Reading a nanobody interface on the toxin RelE, one mutant at a time

The surface this binder covers is a mixed one. Two neighbouring helices supply a greasy groove of leucine and alanine with charged residues along its rim, and beside them the edges of the β-strands offer exposed backbone and more arginine. The target is the toxin RelE of an addiction module from unclassified Xanthomonadales; toxins of this family typically cut messenger RNA on the ribosome. The binder is a nanobody, a single antibody domain that reaches its target mainly through three loops, CDR1, CDR2 and CDR3. Everything below, contacts and outcomes alike, is a structure prediction model's opinion of the interface, and none of it was measured in a laboratory.

Target, RelE: MRRLNLSRSAEKSLRRVPQKPQKQLAEKLLQLSIDPRPADSIKLADSDYFRVRVADYRIVYAFSTTTVEVLLVDHRDQVYRRLPR
Starting nanobody: QVQLQESGGGLVQPGGSLRLSCAASGDTSNIVAVGWYRQAPGHQRELVAVKYRVLPPIYTESVKGRFTISRDNARKMVYLQMNSLKPEDTAVYYCNARVFKDGTYDAGYEDYWGQGTQVTVSS

Predicted structure:
């Protein structure tokens, strides 16, 4: 099981998510810690980042053999404006 | 700086219970995760349980349903309730606290560790 590292931005976003989708996001994050490339994951072009969907939210992340680095958790219409280059 | 001190380890028979305690001191206001790790002789330190302040507790598979991590922020304490102990749980248990380095994703984390408390499960 990989260690989850939540960025400051991702942590702040998770605090503001309503309880039901927050539980769904937490469950997805646990799944990513076991398998960081589920069938619904998408590699973002020209980057080391990946994306998965959970309800109306997106998780943008990277991973190594030991960690999952969660960069952003946002409502689906906002997440791409905040990606680092 | 954060300082951590574990207590509550000891010798227990299989099927028994122990409650580990971890007292945190210093600058504890920015701790984003607390956890328990363990290390048996000849093995690498492994995750037992971690509690991110924004997530439900996460447990390694071998302890799910038997161990419970909890945190008392007012007393600056972290606990690990260990039930139905097995010989395979024998290890030195370490308390861990994680603090964001200076504010950004790229800054990463600082980890603080206690010195450990021995748990021995044998008949």
């Amino acid at each position: 099981m990989r260690r989850l590292n939540l960025s400051r931005s991702a942590e702040k976003s998770l605090r503001r998510v309503p309880q039901k989708p927050q539980k769904q996001l937490a469950e997805k994050l646990l799944q990513l810690s076991i398998d960081p490339r589920p069938a619904d994951s998408i590699k973002l072009a020209d980057s080391d980042y990946f994306r998965v969907r959970v309800a109306d939210y997106r998780i943008v992340y990277a991973f190594s053999t030991t960690t999952v680095e969660v960069l952003l958790v946002d409502h689906r219409d906002q997440v791409y404006r905040r990606l680092p280059r | 700086q954060v300082q951590l001190q574990e207590s509550g380890g000891g010798l227990v028979q299989p099927g028994g219970s122990l409650r580990l305690s971890c007292a945190a001191s210093g600058d504890t206001s920015n701790i984003v995760a607390v956890g328990w790790y363990r290390q048996a002789p000849g093995h690498q330190r492994e995750l037992v349980a971690v509690k991110y302040r924004v997530l439900p507790p996460i447990y390694t598979e071998s302890v799910k349903g038997r161990f419970t991590i909890s945190r008392d922020n007012a007393r600056k304490m972290v606990y690990l309730q260990m039930n139905s102990l097995k010989p395979e749980d024998t290890a030195v248990y370490y308390c861990n606290a994680r603090v964001f380095k200076d504010g950004t994703y790229d800054a990463g984390y600082e980890d603080y560790w206690g010195q450990g408390t021995q748990v021995t499960v044998s008949s």

Residues are numbered sequentially along each chain. On the target, Glu11, Leu14 and Arg15 lie on one helix, Ala26, Leu29 and Leu30 on the next, and Arg3 to Leu6 and Glu69 to Leu71 on strands. In the starting nanobody, CDR2 lies over the helices, while CDR3 runs along the strands and reaches Ser7 and Arg8. Each mutant is compared with the incumbent, the best design so far, and replaces it only if predicted to be better.

The first mutant is A107L + Y109F, both in CDR3. In the starting design, the binder's Ala107 has no steady contact with the target, while Tyr109 packs against Asn5 and hydrogen-bonds to the backbone of Leu6. The predicted effect is positive, and the double mutant becomes the incumbent. Leu107 now rests on Ser7 and Phe109 keeps Asn5 but loses the hydrogen bond. Elsewhere, the backbone of the binder's Thr104 gains a hydrogen bond to Arg8. Leucine probably helps by adding greasy surface where alanine reached nothing, but the two mutations were not separated.

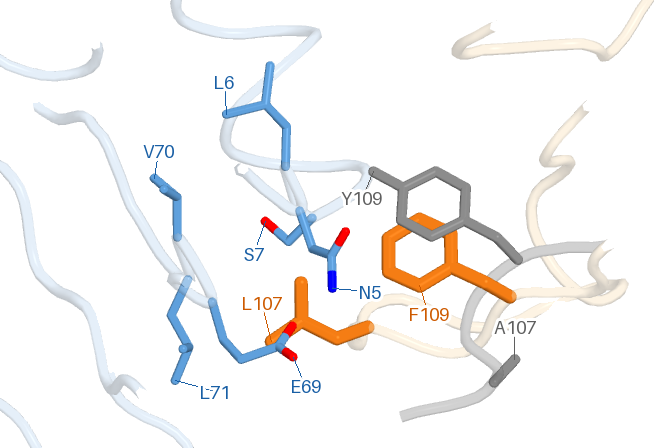
Close-up of Y109F and A107L, with the old side chains in gray, the new ones in orange and target residues including Asn5, Leu6, Ser7 and Leu71 in blue. Throughout, dashed lines are the polar contacts of just the one model drawn; the discussion ignores those that don't recur across predictions.

Next comes L55S + N96I. Leu55, in CDR2, packs against Leu6, Ala26 and Leu29 of the target; Asn96, in CDR3, hydrogen-bonds to Arg3. Predicted affinity decreases greatly, and the incumbent stays. The model does not settle on a trustworthy placement for this mutant, so there are no new contacts to read. Serine is small and polar for a greasy site, and isoleucine cannot hydrogen-bond through its side chain. Either change could be responsible.

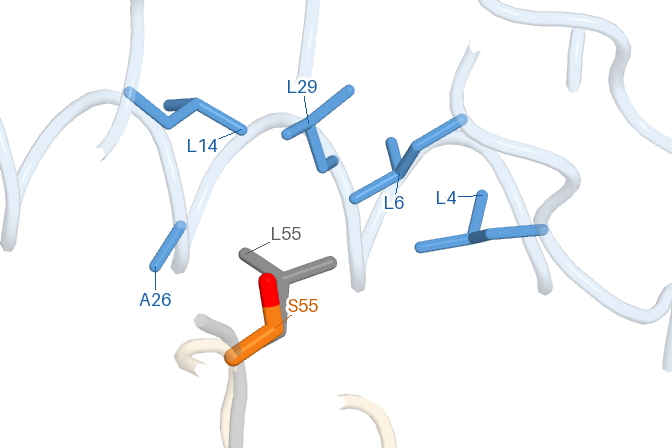
Close-up of L55S, the mutant laid onto the earlier design's pose, with Leu4, Leu6, Leu14, Ala26 and Leu29 of the target.

The mutation L107R returns to CDR3, where the incumbent's Leu107 sits against Ser7. Predicted binding is far weaker, so Leu107 is kept. Again the model offers no placement it trusts. A likely reason is that a charged side chain gives up the greasy character that leucine brought.

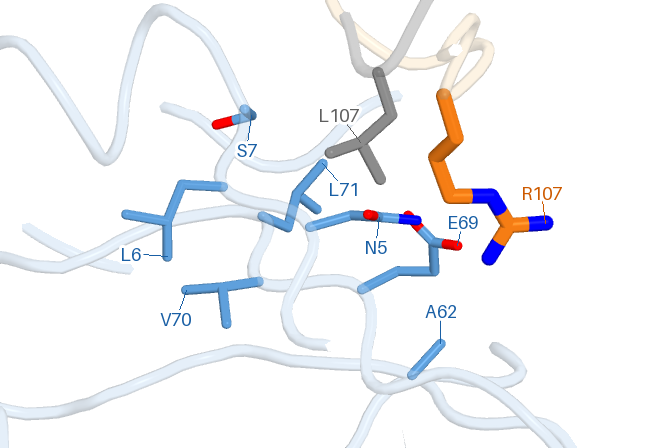
Close-up of L107R, with target residues including Ser7, Ala62, Glu69 and Leu71.

In V54I + Y105K, one mutation falls in each of two loops. Val54 of CDR2 packs against Glu11, Leu14 and Arg15, and Tyr105 of CDR3 only just reaches Arg8. The predicted effect is strongly negative, and the incumbent is unchanged. The mutant's position on the target is left uncertain. Lysine would bring positive charge near Arg8, which may hurt, but the bulkier isoleucine could equally be at fault.

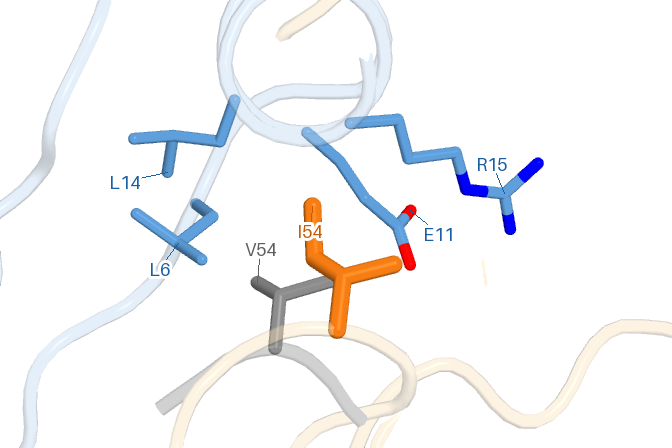
Close-up of V54I, with Leu6, Glu11, Leu14 and Arg15 of the target.

L55I is a mutation of shape alone, since leucine and isoleucine have the same atoms arranged differently. The old Leu55 touches Leu6, Ala26 and Leu29. Predicted binding is stronger, and Ile55 is carried forward. The new residue packs against the same three target residues, so the contact list does not explain the gain.

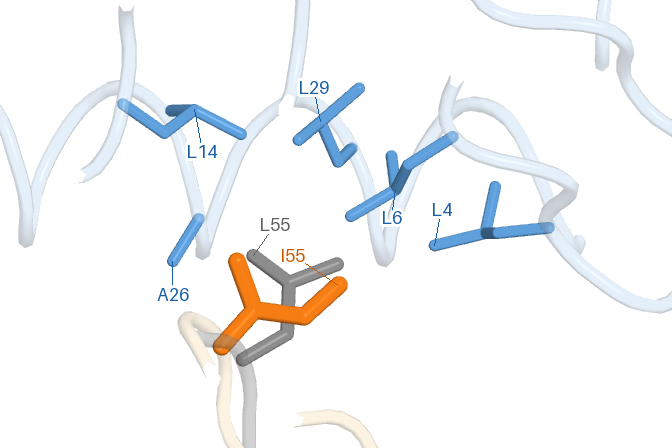
Close-up of L55I, with Leu4, Leu6, Leu14, Ala26 and Leu29 of the target.

The mutation R53K keeps the positive charge but changes the group that carries it. Arg53, in CDR2, forms a salt bridge with Glu11, though it also sits near the like charge of Arg15. Predicted affinity decreases, and Arg53 stays. Lys53 still packs against Glu11, but the salt bridge is gone from the model, which probably accounts for the loss. The binder's Leu47 picks up a contact with Met1 that does not make up for it.

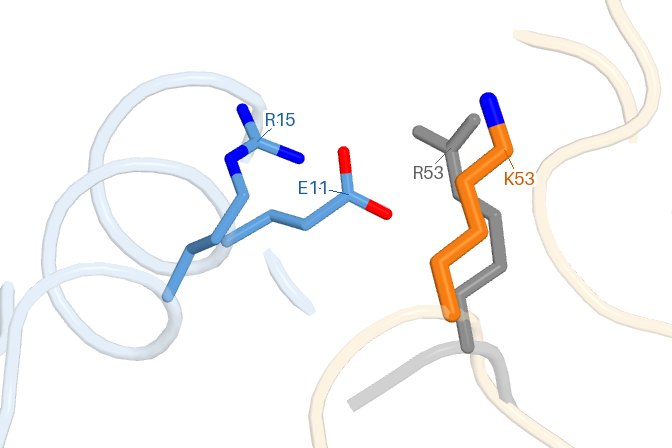
Close-up of R53K, with Glu11 and Arg15 of the target.

Y52F removes a single hydroxyl. In the incumbent, Tyr52 of CDR2 packs against Leu4 and hydrogen-bonds to that residue's backbone. The predicted effect is negative, and large, so the tyrosine remains. No reliable pose comes back for the mutant. Phenylalanine keeps the aromatic ring but cannot make the hydrogen bond, which suggests the bond matters.

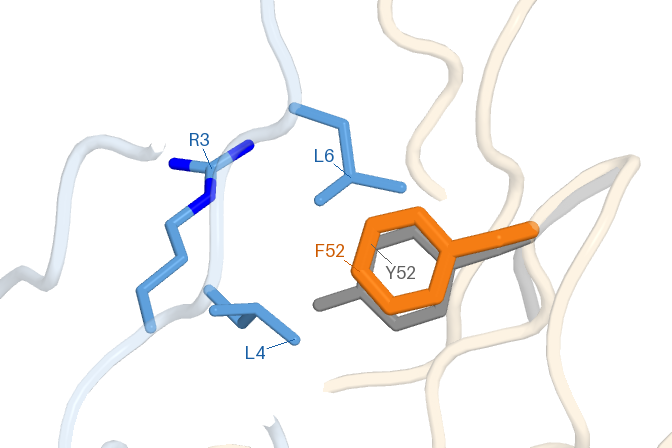
Close-up of Y52F, with Arg3, Leu4 and Leu6 of the target.

Y52M tests the same position with a flexible, greasy side chain, against the same two contacts with Leu4. Predicted binding is much weaker, and the incumbent holds. Here too the model is unsure where the mutant sits. Methionine lacks both ring and hydroxyl, so the result fits the same inference about the lost hydrogen bond.

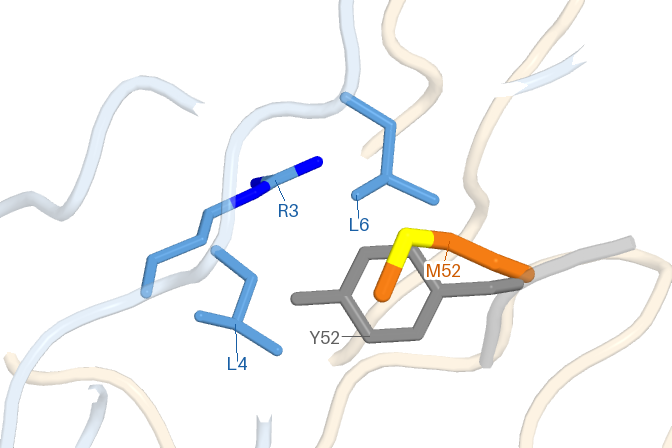
Close-up of Y52M, the mutant laid onto the earlier design's pose, with Arg3, Leu4 and Leu6 of the target.

With N96H, attention moves to the start of CDR3, where Asn96 hydrogen-bonds to Arg3. Predicted affinity drops sharply, and Asn96 is retained. The mutant's contacts cannot be read, for want of a dependable pose. Histidine is bulkier than asparagine and can carry positive charge, an awkward neighbour for an arginine; that is a plausible reason, not a demonstrated one.

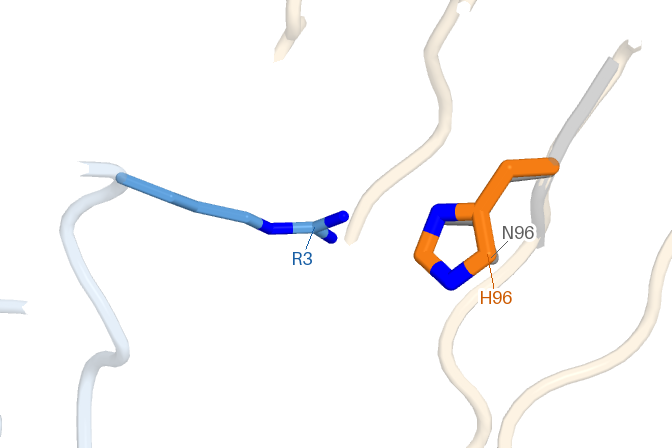
Close-up of N96H, the mutant laid onto the earlier design's pose, with Arg3 of the target.

R98G strips away a whole side chain in CDR3. Arg98 hydrogen-bonds to Asn5 but also lies close to Arg3, positive beside positive. The predicted effect is positive, and Gly98 joins the incumbent. Glycine does no more than graze Arg3. Around it, the binder's Asp111 now forms a salt bridge with Arg3, Leu47 reaches Met1, and Leu107 moves from Ser7 to Tyr49, while Tyr37 loses its hydrogen bond to Arg3. Relief from the like charge probably outweighs the lost hydrogen bonds.

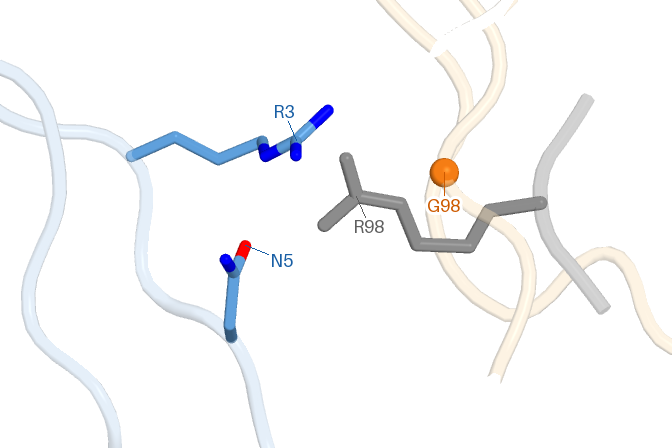
Close-up of R98G, with Arg3 and Asn5 of the target.

The mutant I58V + G98K trims one residue and extends another. Ile58, in CDR2, packs against Met1 and Leu30; Gly98 sits beside Arg3 with hardly any contact. Predicted binding is far weaker, and neither mutation is kept. The model gives no firm pose. Lysine puts positive charge back near Arg3, which fits the previous result, but valine also offers less greasy surface, and the pair cannot be untangled.

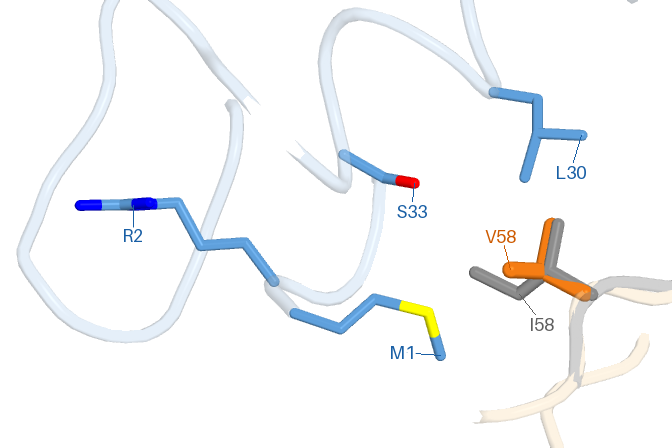
Close-up of I58V, the mutant laid onto the earlier design's pose, with Met1, Arg2, Leu30 and Ser33 of the target.

F109P replaces an aromatic ring in CDR3 with a smaller one that is not aromatic. Phe109 packs against Asn5 and Leu6. Predicted affinity decreases, and the phenylalanine stays. Pro109 keeps Asn5 but loses Leu6; nearby, Leu107 lets go of Tyr49 and Leu71, while Tyr105 gains Arg8. The likely cause is the smaller greasy surface.

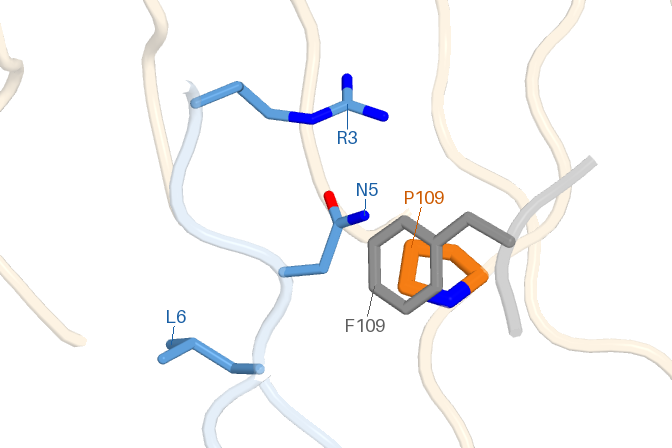
Close-up of F109P, with Arg3, Asn5 and Leu6 of the target.

I55Y puts a large aromatic residue where Ile55 packs against Leu6, Ala26 and Leu29. The predicted effect is negative by a wide margin, so Ile55 remains. The model cannot place this mutant with confidence. Tyrosine is bulkier and carries a polar hydroxyl, and either trait may suit this greasy site poorly.

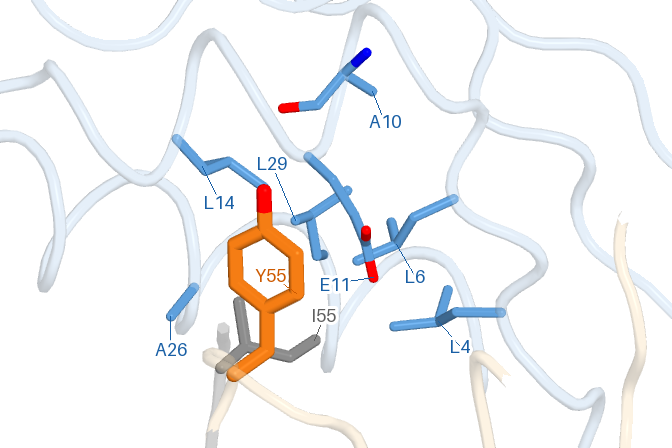
Close-up of I55Y, the mutant laid onto the earlier design's pose, with target residues including Leu6, Leu14, Ala26 and Leu29.

The mutation Y59R lies at the end of CDR2, where Tyr59 has only a glancing contact with Met1. Predicted affinity is essentially unchanged, and the incumbent is kept. Arg59 makes the same slight approach to Met1. With so little contact before or after, there is probably little here to win or lose.

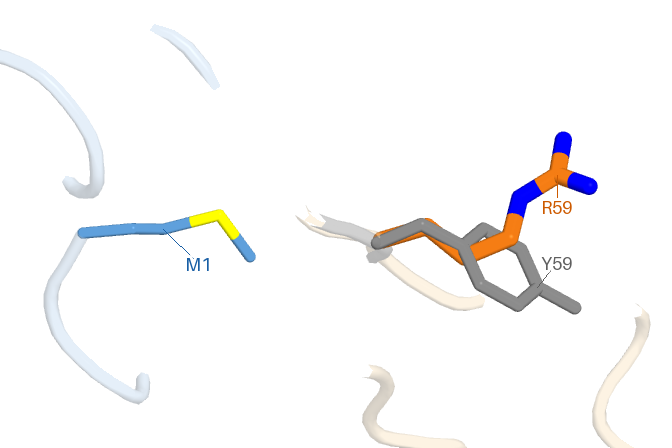
Close-up of Y59R, with Met1 of the target.

A33G removes one methyl group from CDR1. Ala33 has no steady contact with the target. Predicted binding is much weaker, and Ala33 stays. Gly33 touches nothing either, and the binder's Phe100 even gains a contact with Glu11. The contacts do not explain this loss.

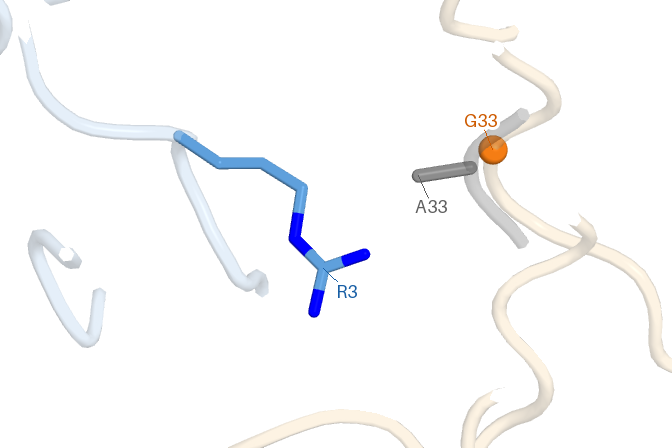
Close-up of A33G, with Arg3 of the target.

G108R adds a long, positive side chain to CDR3 at a glycine that just brushes Glu69. The predicted effect is close to neutral, and Gly108 is retained. Arg108 finds no steady partner, not even the acidic Glu69, and Leu107 shifts from Tyr49 back to Ser7. A side chain that settles on nothing would be expected to change little.

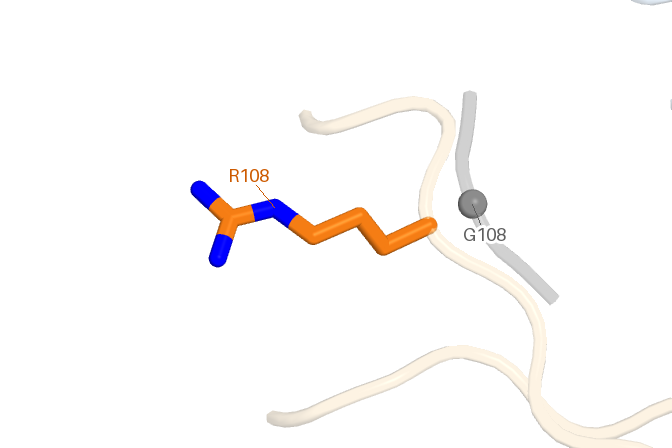
Close-up of G108R, where no target residue is close enough to be drawn.

F100E + Y105F changes two aromatic residues of CDR3. Phe100 packs against Ser7 and Arg8; Tyr105 packs against Leu71 and Arg82 and hydrogen-bonds to the backbone of Arg82. Predicted affinity falls heavily, and both old residues stay. Glu100 still touches Ser7 and Arg8 and adds a hydrogen bond to the backbone of Arg8. Phe105 packs against Ser9, Leu71 and Leu72, and Leu107 loses Tyr49. The lost ring at 100 and the lost hydroxyl at 105 are both candidates, and this mutant cannot choose between them.

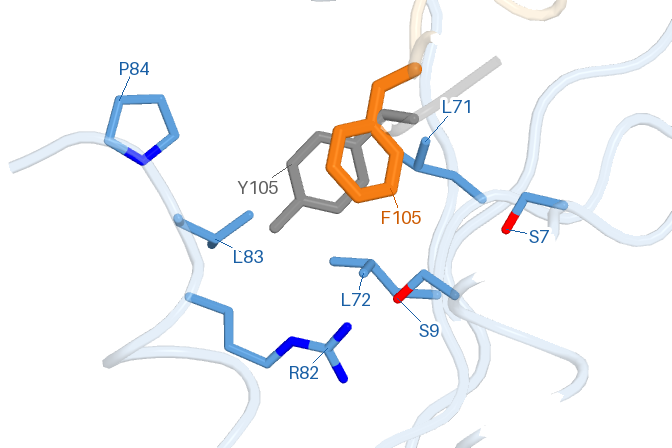
Close-up of Y105F, with target residues including Ser9, Leu71, Leu72 and Arg82.

F100W enlarges the aromatic side chain that rests on Ser7 and Arg8. Predicted binding is stronger, and Trp100 enters the incumbent. The tryptophan keeps both contacts, adds Glu11 and hydrogen-bonds to the backbone of Leu6, although Leu107 loses Tyr49. The gain probably comes from a larger aromatic surface that can also hydrogen-bond.

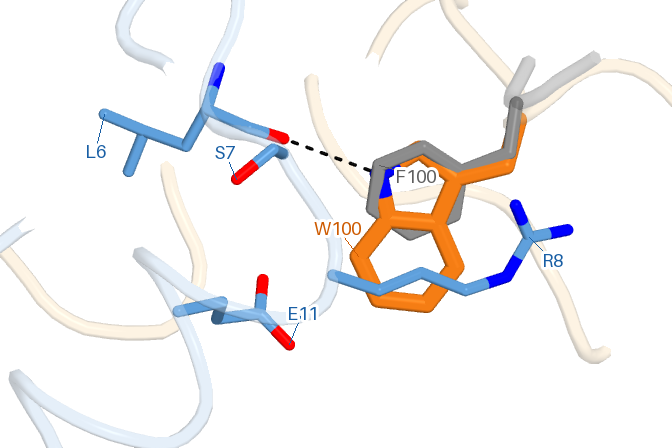
Close-up of F100W, with Leu6, Ser7, Arg8 and Glu11 of the target.

K101Y + L107E again pairs two CDR3 mutations. Lys101 comes only marginally near Arg8, and Leu107 packs against Leu71. The predicted effect is negative, and the incumbent stands. Neither Tyr101 nor Glu107 has a steady contact. Trading a greasy side chain for a charged one beside Leu71 is the likelier cause, though the mutations were not tested apart.

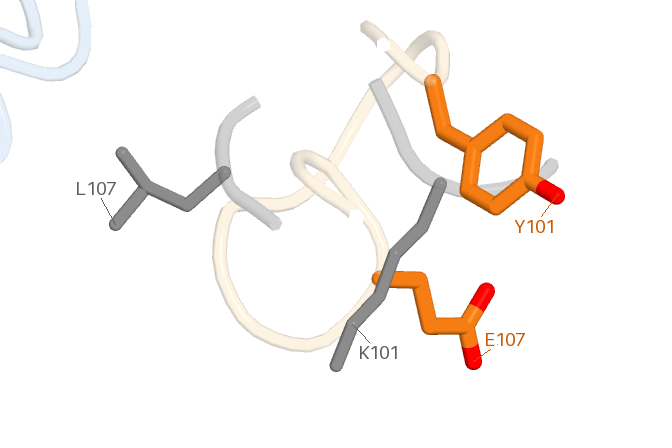
Close-up of L107E and K101Y, the old binder laid onto the new pose, where no target residue is close enough to be drawn.

The best design overall is therefore the incumbent that carries A107L, Y109F, L55I, R98G and F100W. Its predicted binding is far stronger than that of the starting nanobody, and the model is confident of its interface. Whether it binds in reality is unknown.

Final nanobody: QVQLQESGGGLVQPGGSLRLSCAASGDTSNIVAVGWYRQAPGHQRELVAVKYRVIPPIYTESVKGRFTISRDNARKMVYLQMNSLKPEDTAVYYCNAGVWKDGTYDLGFEDYWGQGTQVTVSS

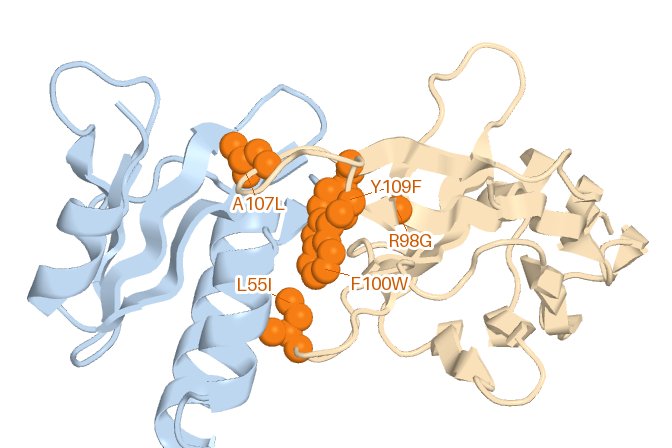
The whole final complex, with the target in pale blue, the binder in pale orange and the side chains that differ from the start as orange spheres.

What does this target want from a binder? Over the helices, the predictions favor a compact, greasy residue at 55, with isoleucine ahead of leucine and tyrosine a poor choice. They favor arginine at 53, where it pairs with Glu11 and lysine does less well. At 52 they favor tyrosine, which both packs on Leu4 and bonds to its backbone. Val54 and Ile58 also pack well here, but each was changed only alongside another residue, so their own weight is uncertain.

Along the strands, Arg3 rewards polar or acidic partners: Asn96 hydrogen-bonds to it, and Asp111, never varied, forms a salt bridge. Position 98 is best left without positive charge. A large aromatic residue suits 100, with tryptophan ahead of phenylalanine. Phenylalanine at 109 is favored over proline; its advantage over tyrosine was never isolated. Leucine suits 107, where arginine fails alone and glutamate fails in company.

Positions 59 and 108 tolerate arginine without clear gain, so they offer little leverage. Ala33 deserves to be left alone, even though it touches nothing. The things to avoid are positive charge close to Arg3, charge in place of the greasy residue at 107, and the loss of a side chain that bonds to the strand backbone, unless something else repays it.